# Side-chain swaps in a minibinder against a nematode OB-fold protein

## The starting design

The starting design was a 63-residue minibinder in which two helices flanked a pair of strands. Its target was the RecQ-mediated genome instability protein 1 C-terminal OB-fold domain-containing protein from Strongyloidea, of which the sequence used may represent a single domain.

Target sequence: MDRFLELKIVLLADVLAKRKFWMLPKIVNVMGVCQVRGELTAKHGSWLLHIDVTDESIESQNCIVASQLLEKLLGFSVRQCEVLSREKNMYELSRCKERAMEVMKSFQRLDLVLSMEIHSQKEKLPLIVKVLSLYEALAAC

Starting binder: MTESEFKEKLFELEEEYAEMEKIQSVSLDPEDGTITFTLTPVDIEKVRELLRQVYELYKEFIQ

Backbone model:
């Protein structure tokens, strides 16, 4: 009971309605499912990935996955991938593809707890900085 | 409810989600290293129903 009081899962719709009153960005925990319909691209030397998050309150909210989180999950940087492509190193590029498949599988869960940095400005998309399963989130408390 | 009951019921919901049809692919363009992900559940209404059940289960557990 007491350790579960430390994990606060919020409804994304509630947070988005309230953020206009915030003085500073906040990190919140949202439980939901990820939809990925796009490209993991490089922009200004950083990974860029948009995902749509479904939770109990919102059918679809476009979010950005933090570049640092993506580097950790993928195990390689944009620069490393660019070098492999220029060198035509198809073996190592194939391994990068296999790793990306593993990252995609980690998003295939019903009970993901997504830690999101949410800004008061409406034009800034939620930024996902951490991903855990519900069990993992509860155990970390 | 007990932690054991919570885990068992949560596992049943996760299995149901795992069995749902999903459009999924990963590809890499060797020309520029672009990686494309697709992961889309086919029946979004069913996903939302499962999420509602997970949320209710979580609320029951922490009360």
């Amino acid at each position: 009971m007491d350790r579960f009081l430390e994990l606060k899962i919020v409804l994304l719709a509630d947070v988005l309605a309230k953020r206009k009153f915030w003085m500073l960005p906040k990190i919140v925990n949202v439980m939901g499912v990820c939809q990925v319909r796009g490209e993991l691209t490089a922009k200004h030397g950083s990974w860029l990935l948009h995902i749509d998050v479904t939770d109990e309150s919102i059918e679809s909210q476009n979010c950005i996955v933090a570049s640092q989180l993506l580097e950790k999950l993928l195990g390689f940087s944009v620069r490393q991938c660019e070098v492999l492509s220029r060198e035509k190193n198809m073996y190592e590029l194939s391994r990068c593809k296999e790793r990306a498949m593993e990252v995609m599988k980690s998003f295939q869960r019903l009970d993901l707890v997504l830690s999101m940095e949410i800004h008061s400005q409406k034009e800034k998309l939620p930024l996902i900085v951490k991903v855990l399963s519900l069990y993992e989130a509860l155990a970390a408390c | 409810m007990t932690e054991s009951e919570f885990k068992e019921k949560l596992f049943e919901l996760e299995e149901e989600y795992a069995e749902m049809e999903k459009i999924q692919s990963v590809s890499l363009d060797p020309e520029d290293g672009t990686i494309t992900f697709t992961l889309t559940p086919v029946d979004i209404e069913k996903v939302r129903e499962l999420l509602r059940q997970v949320y209710e289960l979580y609320k029951e557990f922490i009360q």

All structures and binding effects described here were predicted by computation, and none was measured experimentally.

The binder's second strand paired with the target backbone at Val36, Gly38 and Leu40, while its first strand lay against the target helix bearing Lys97 and Met104. Its two helices covered the target surface around Val33 and Leu110 and extended to Leu134 and Leu138. Each mutant was built from, and compared with, the best design so far, termed the template.

## F6Y, L13F, V26I and P30L

The first mutant combined four swaps. In helix 1, Phe6 had rested on target Leu134, Tyr135 and Leu138, and Leu13 had grazed Leu110. Binder Val26 had met target Ala100, Met101 and Met104, while the loop residue Pro30 had touched Met90 and hydrogen-bonded to Ser85 through its backbone.

The combination was predicted to be very harmful. No reliable pose emerged, so the damage could not be traced to any one swap.

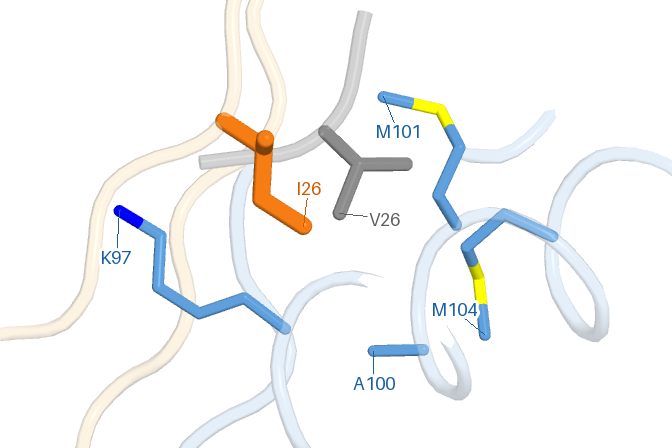
V26I beside target Lys97, Ala100, Met101 and Met104, with the old side chain gray, the new one orange and target residues blue. Dashes in these pictures mark polar contacts in a single prediction; the text goes by what most predictions agree on, which may be fewer bonds.

## V54K

Val54, in the binder's second helix, had sat against target Met31 and Leu110. Lysine here was predicted to destabilize the complex severely, and the binder could not be placed with confidence. Burying a long, charged side chain between two hydrophobic residues was the likely cost.

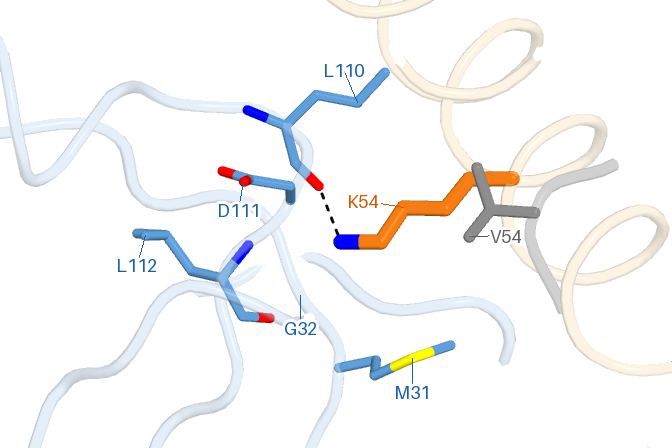
V54K near target Met31, Leu110 and Asp111.

## Y17L

Tyr17 of helix 1 had spanned target Val33, Gln108, Arg109 and Leu110. The leucine mutant underperformed greatly in silico and gave no dependable pose. Shorter and without a polar tip, leucine may have been unable to cover this partly polar patch.

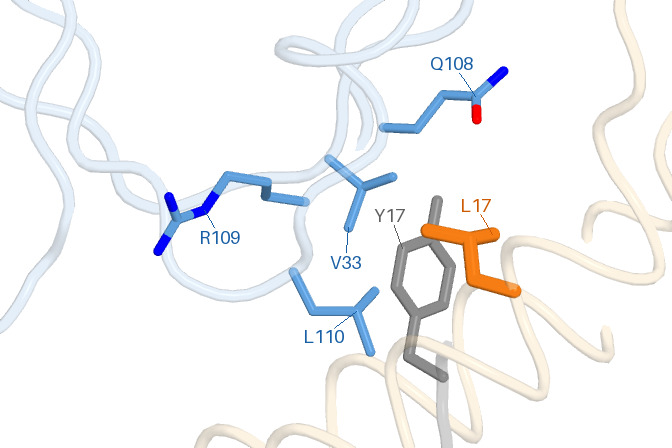
Y17L with target Val33, Gln108, Arg109 and Leu110.

## L39P

In strand 2, Leu39 had shared a backbone hydrogen bond with target Val36 and contacted Val36, Phe107 and Gln108. Proline was predicted to be harmless, though no improvement, and was not kept. Lacking an amide hydrogen, it lost the bond and only brushed Val36. Contacts also shifted around binder Ile23 and Val26, but did not clearly explain the tolerance.

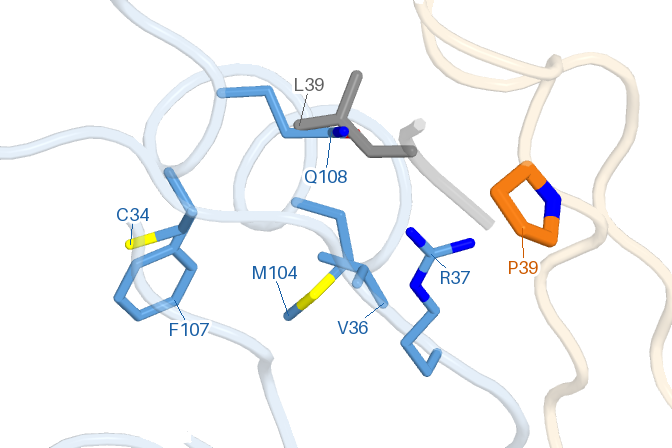
L39P beside target Val36, Phe107 and Gln108.

## E14N and Y17K

Both swaps lay in helix 1. Glu14 had formed a salt bridge with target Arg109 and a hydrogen bond to the Leu110 backbone, close to the similarly charged Asp111. Binder Tyr17 had covered the adjoining patch.

The mutant matched the template in silico and was set aside. Asn14 hydrogen-bonded to target Asp111 and the Leu110 backbone, while Lys17 touched Leu110 and bonded to the Gln108 backbone. Either both swaps were neutral or their effects cancelled.

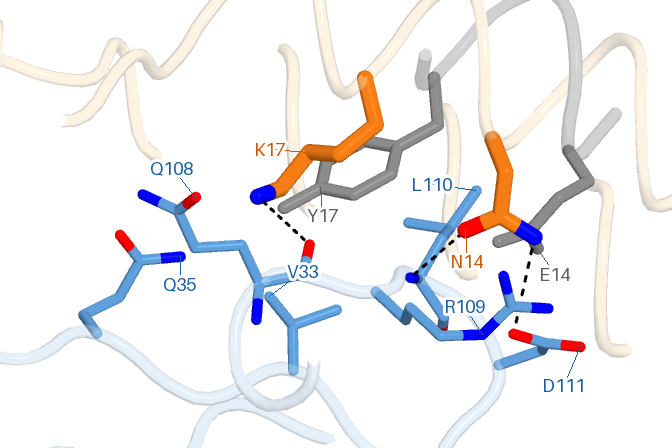
E14N and Y17K facing target Val33 and Gln108 through Asp111.

## V26T, F37L, Y58V and F61Y

On the binder's strands, Val26 had faced target Ala100, Met101 and Met104, and Phe37 had paired with Gly38 while touching Val36, Leu49 and Ala100. In helix 2, Tyr58 had contacted target Ile9, Leu134 and Leu138 and bonded to the Leu7 backbone, and Phe61 had met target Phe4.

Together the swaps were predicted to be strongly destabilizing, leaving no trustworthy pose. Shrinking two aromatic residues plausibly removed important packing, although neither change was tested alone.

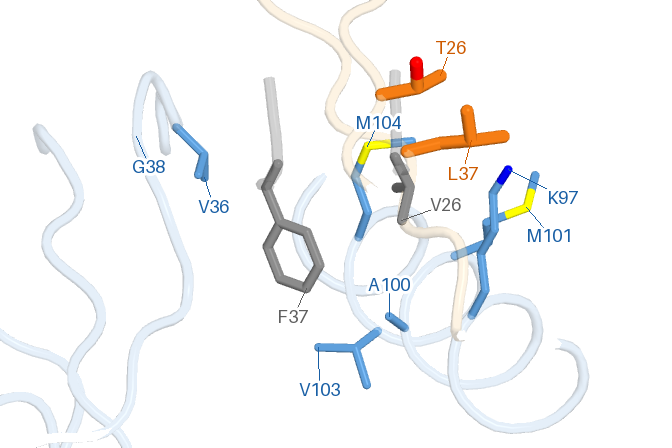
F37L and V26T, overlaid on the template's pose, near target Val36, Gly38, Ala100 and Met104.

## L39Q

This swap put a polar side chain where binder Leu39 had met target Val36, Phe107 and Gln108. Its predicted effect was neutral, and the template stood. Gln39 hydrogen-bonded to Gln108 in place of the former contacts, again suggesting that leucine was dispensable here.

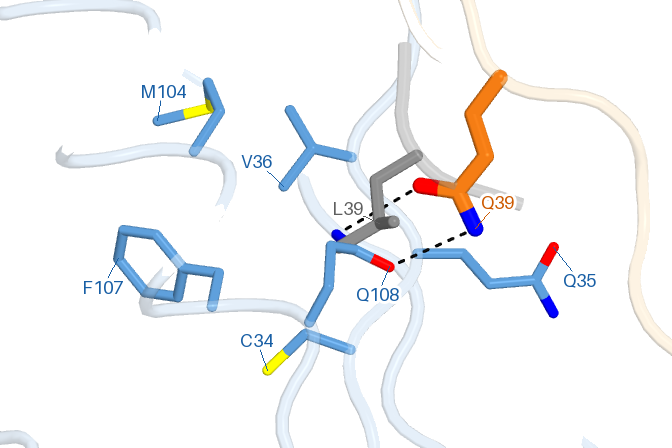
L39Q among target Gln35, Val36, Phe107 and Gln108.

## E14N

Binder Glu14, salt-bridged to target Arg109 but close to Asp111, was now replaced alone. The swap was predicted to stabilize the complex, and the mutant became the template.

Asn14 kept the bond to the Leu110 backbone and added one to Asp111, while binder Ile23 settled against target Met104 and Lys105. Exchanging charge repulsion for a hydrogen bond probably outweighed the lost salt bridge. By implication, Y17K had offset this benefit in the earlier double mutant.

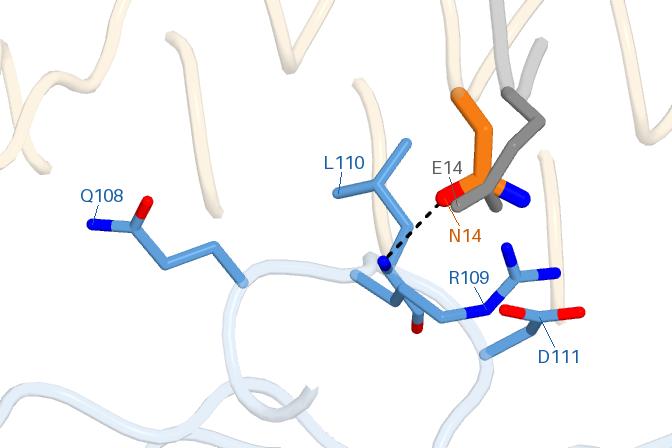
E14N beside target Arg109, Leu110 and Asp111.

## L10M

Leu10 of helix 1 had leaned on target Asp111. Methionine made no appreciable difference in silico and was not adopted. It made the same contact, so its greater flexibility apparently offered nothing.

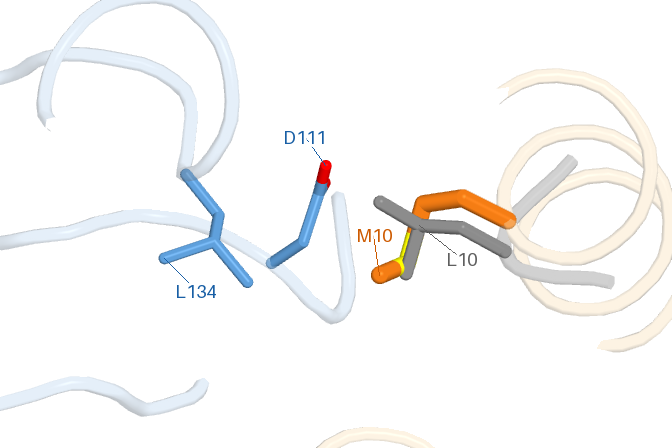
L10M with target Asp111 and Leu134.

## L28Q

Leu28, in strand 1, had touched target Leu93 and Lys97. Glutamine was predicted to be harmless, without displacing the template. It retained only the Lys97 contact, suggesting that packing against Leu93 contributed little.

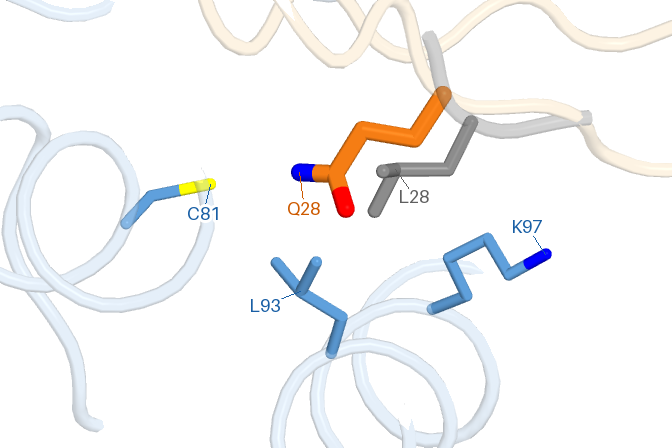
L28Q near target Cys81, Leu93 and Lys97.

## G33I

At the start of strand 2, Gly33 had scarcely reached target Cys81. The isoleucine mutant outperformed the template in silico and replaced it. Ile33 nestled against target Ala42, Trp47, Cys81 and Glu82, and extended the strand pairing through a backbone hydrogen bond with Ala42. A hydrophobic side chain probably filled vacant space, and may also have steadied a backbone that glycine left flexible.

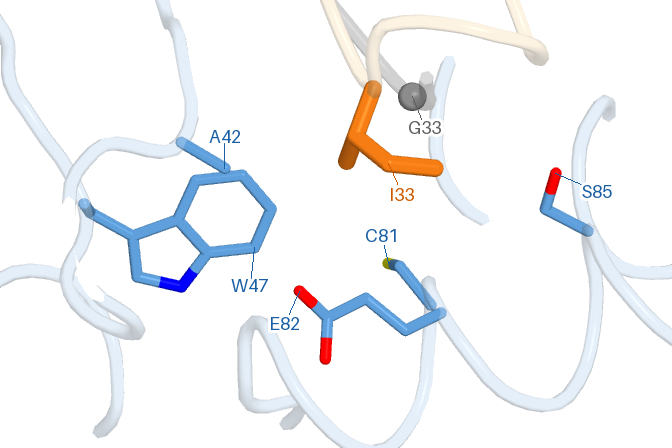
G33I among target Ala42, Trp47, Cys81 and Glu82.

## L51H and Y55W

These positions lay one turn apart in helix 2. In the template, Leu51 had contacted target Gly32, Thr54 and Asp55, while Tyr55 had touched Met31 and Glu56 and bonded to the Met31 backbone.

The pair was predicted to be helpful and was carried forward. His51 hydrogen-bonded to the backbones of target Met31 and Leu110 and lay against Met31, Gly32, Val33 and Asp55. Binder Trp55 gave up tyrosine's hydrogen bond but additionally reached target Ile9. The two may have been complementary, with histidine satisfying backbone polar groups and tryptophan widening the hydrophobic cover, but their contributions were not separated.

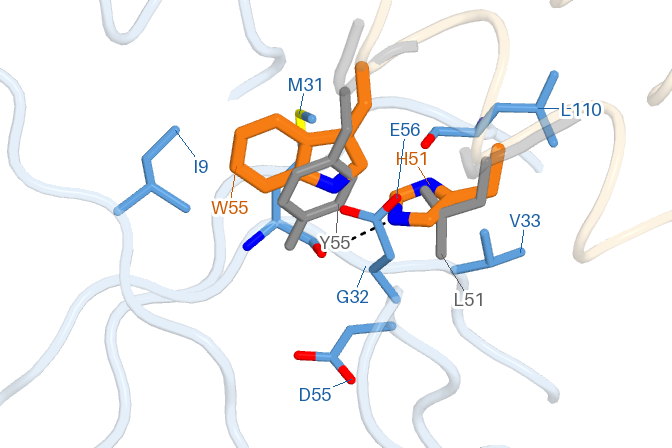
L51H and Y55W with target Ile9, Met31, Val33, Glu56 and Leu110.

## L13Y and I33L

Binder Leu13 had only skimmed target Leu110, whereas Ile33 had occupied the site formed by Ala42, Trp47, Cys81 and Glu82. The mutant performed on a par with the template in silico and was not retained. Tyr13 stayed peripheral, and Leu33 kept only the Cys81 and Glu82 contacts. Bulk against those two residues may therefore have mattered more than the bond to Ala42.

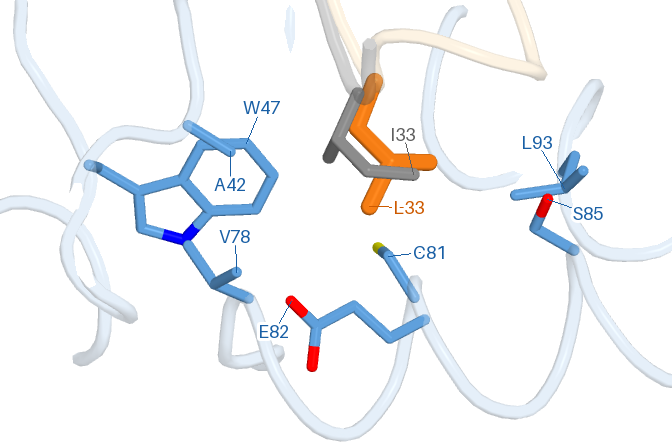
I33L beside target Ala42, Trp47, Cys81 and Glu82.

## S4E

Ser4, early in helix 1, had made no persistent contact with the target. Glutamate was predicted to be neutral, leaving the template unchanged. It too stayed clear of the target, which presumably explained the indifference.

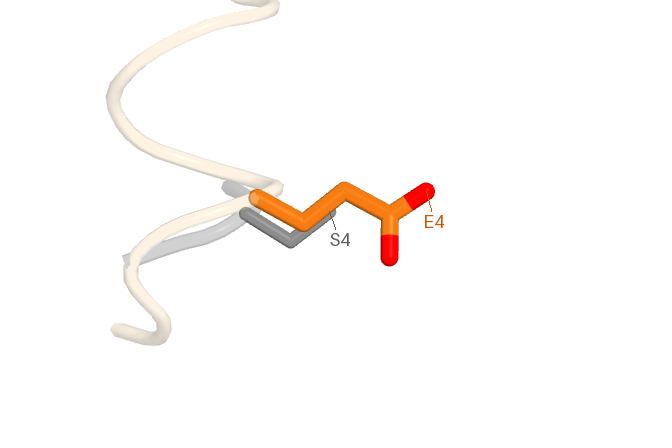
S4E, with no target residue near enough to be drawn.

## E3K, I33V, H51L and W55Y

Binder Glu3 had hydrogen-bonded to target Tyr135, and Ile33 had paired with Ala42. Binder His51 and Trp55, both seated on target Met31, reverted to their starting identities.

This mutant underperformed in silico. Lys3 lost the bond to Tyr135, and Val33 kept its packing but not its backbone bond. Leu51 and Tyr55 resumed their earlier contacts. Undoing a helpful pair was a plausible cause, though the other swaps could have contributed.

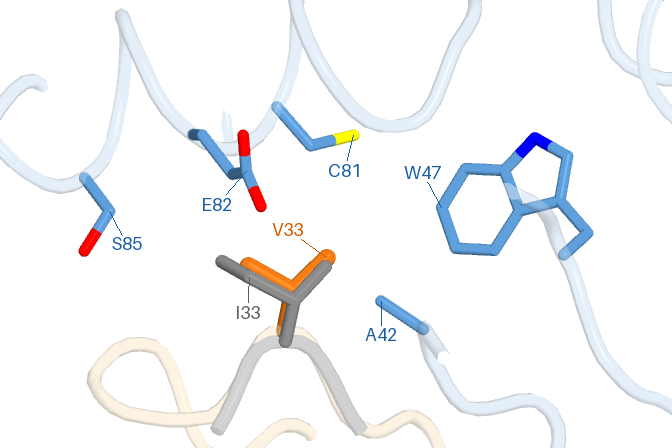
I33V near target Ala42, Trp47, Cys81 and Glu82.

## F37V, R48S, L50G and H51R

Phe37 of strand 2 had paired with target Gly38 and rested on Ala100 and Met104. In helix 2, Arg48 had formed a salt bridge with target Glu59 and bonded to the Asp55 and Glu56 backbones, Leu50 had touched Leu110, and His51 had bridged Met31 and Leu110.

The swaps were predicted to destabilize the complex greatly. Val37 retained only Met104, Ser48 had no lasting contact, and Gly50 hardly reached Leu110. Arg51 gained a salt bridge with target Glu56 but lost both of histidine's hydrogen bonds. The accumulated losses probably dominated, and glycine may also have weakened the helix.

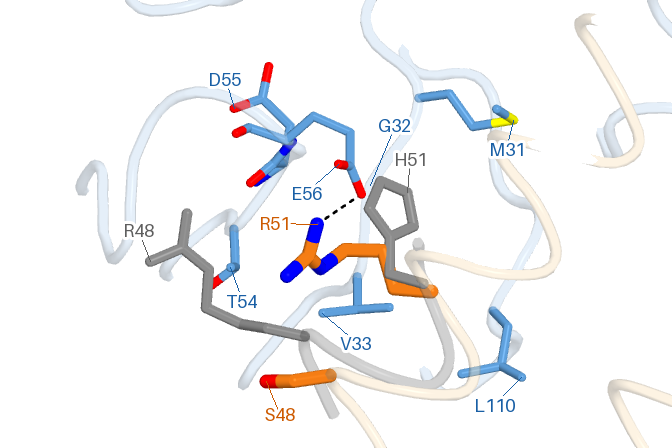
H51R and R48S with target Met31, Val33, Asp55, Glu56 and Leu110.

## M20I, I23L, D32T and L39F

Met20 of helix 1 had lacked any steady target contact. In the binder's loops, Ile23 had lain against target Met104 and Lys105, and Asp32 had grazed Ala42. Binder Leu39 by now made only glancing contact with target Val36 and Gln108.

The mutant outperformed the template in silico and was adopted. Phe39 packed against Val36 and Gln108, and Leu23 against Met101 and Lys105, while Ile20 stayed off the interface and Thr32 at its margin. Binder Glu21 and Thr34 gained hydrogen bonds to target Gln35 and Thr41, respectively. Fuller packing and these bonds may have helped, but no single swap could be credited.

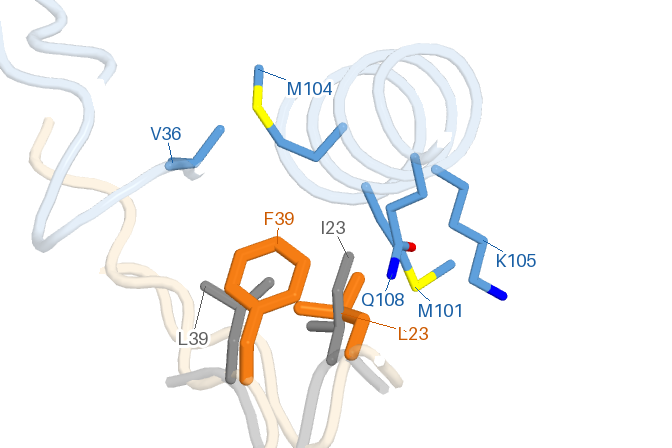
I23L and L39F beside target Val36, Met101, Met104, Lys105 and Gln108.

## The final design and the target's preferences

The best design carried E14N, M20I, I23L, D32T, G33I, L39F, L51H and Y55W, and far outperformed the starting design in silico.

Final binder: MTESEFKEKLFELNEEYAEIEKLQSVSLDPETITITFTFTPVDIEKVRELHRQVWELYKEFIQ

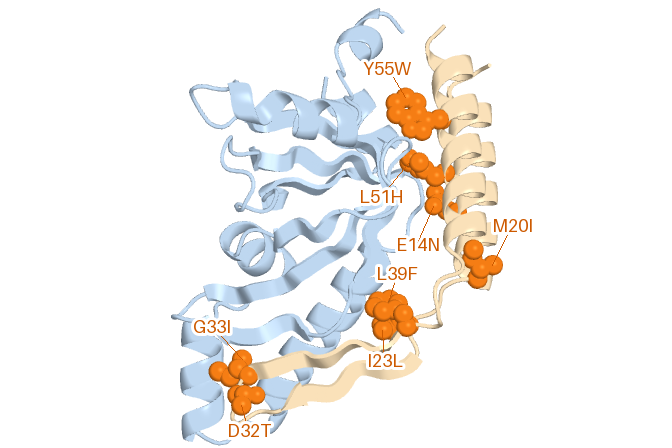
The final complex, with the target pale blue, the binder pale orange and side chains that differ from the start as orange spheres.

The predictions favored a binder that paired a strand with target Gly38, Leu40 and Ala42 and surrounded target Leu110 with its helices. On that strand, they preferred a sizeable aliphatic residue to glycine at position 33. On the helices, they favored neutral asparagine at 14 beside target Asp111, tyrosine at 17, and a compact hydrophobic residue at 54. Histidine at 51 with tryptophan at 55 suited the mixture of backbone groups and nonpolar surface around target Met31.

Binder Phe37, Arg48 and Tyr58 also appeared worth preserving, although they were only changed in combinations. Positions 4, 10, 28 and 39 tolerated the swaps tried. The predictions argued most clearly against lysine at 54, leucine at 17, an acid facing target Asp111, and trimming several large interface residues at once.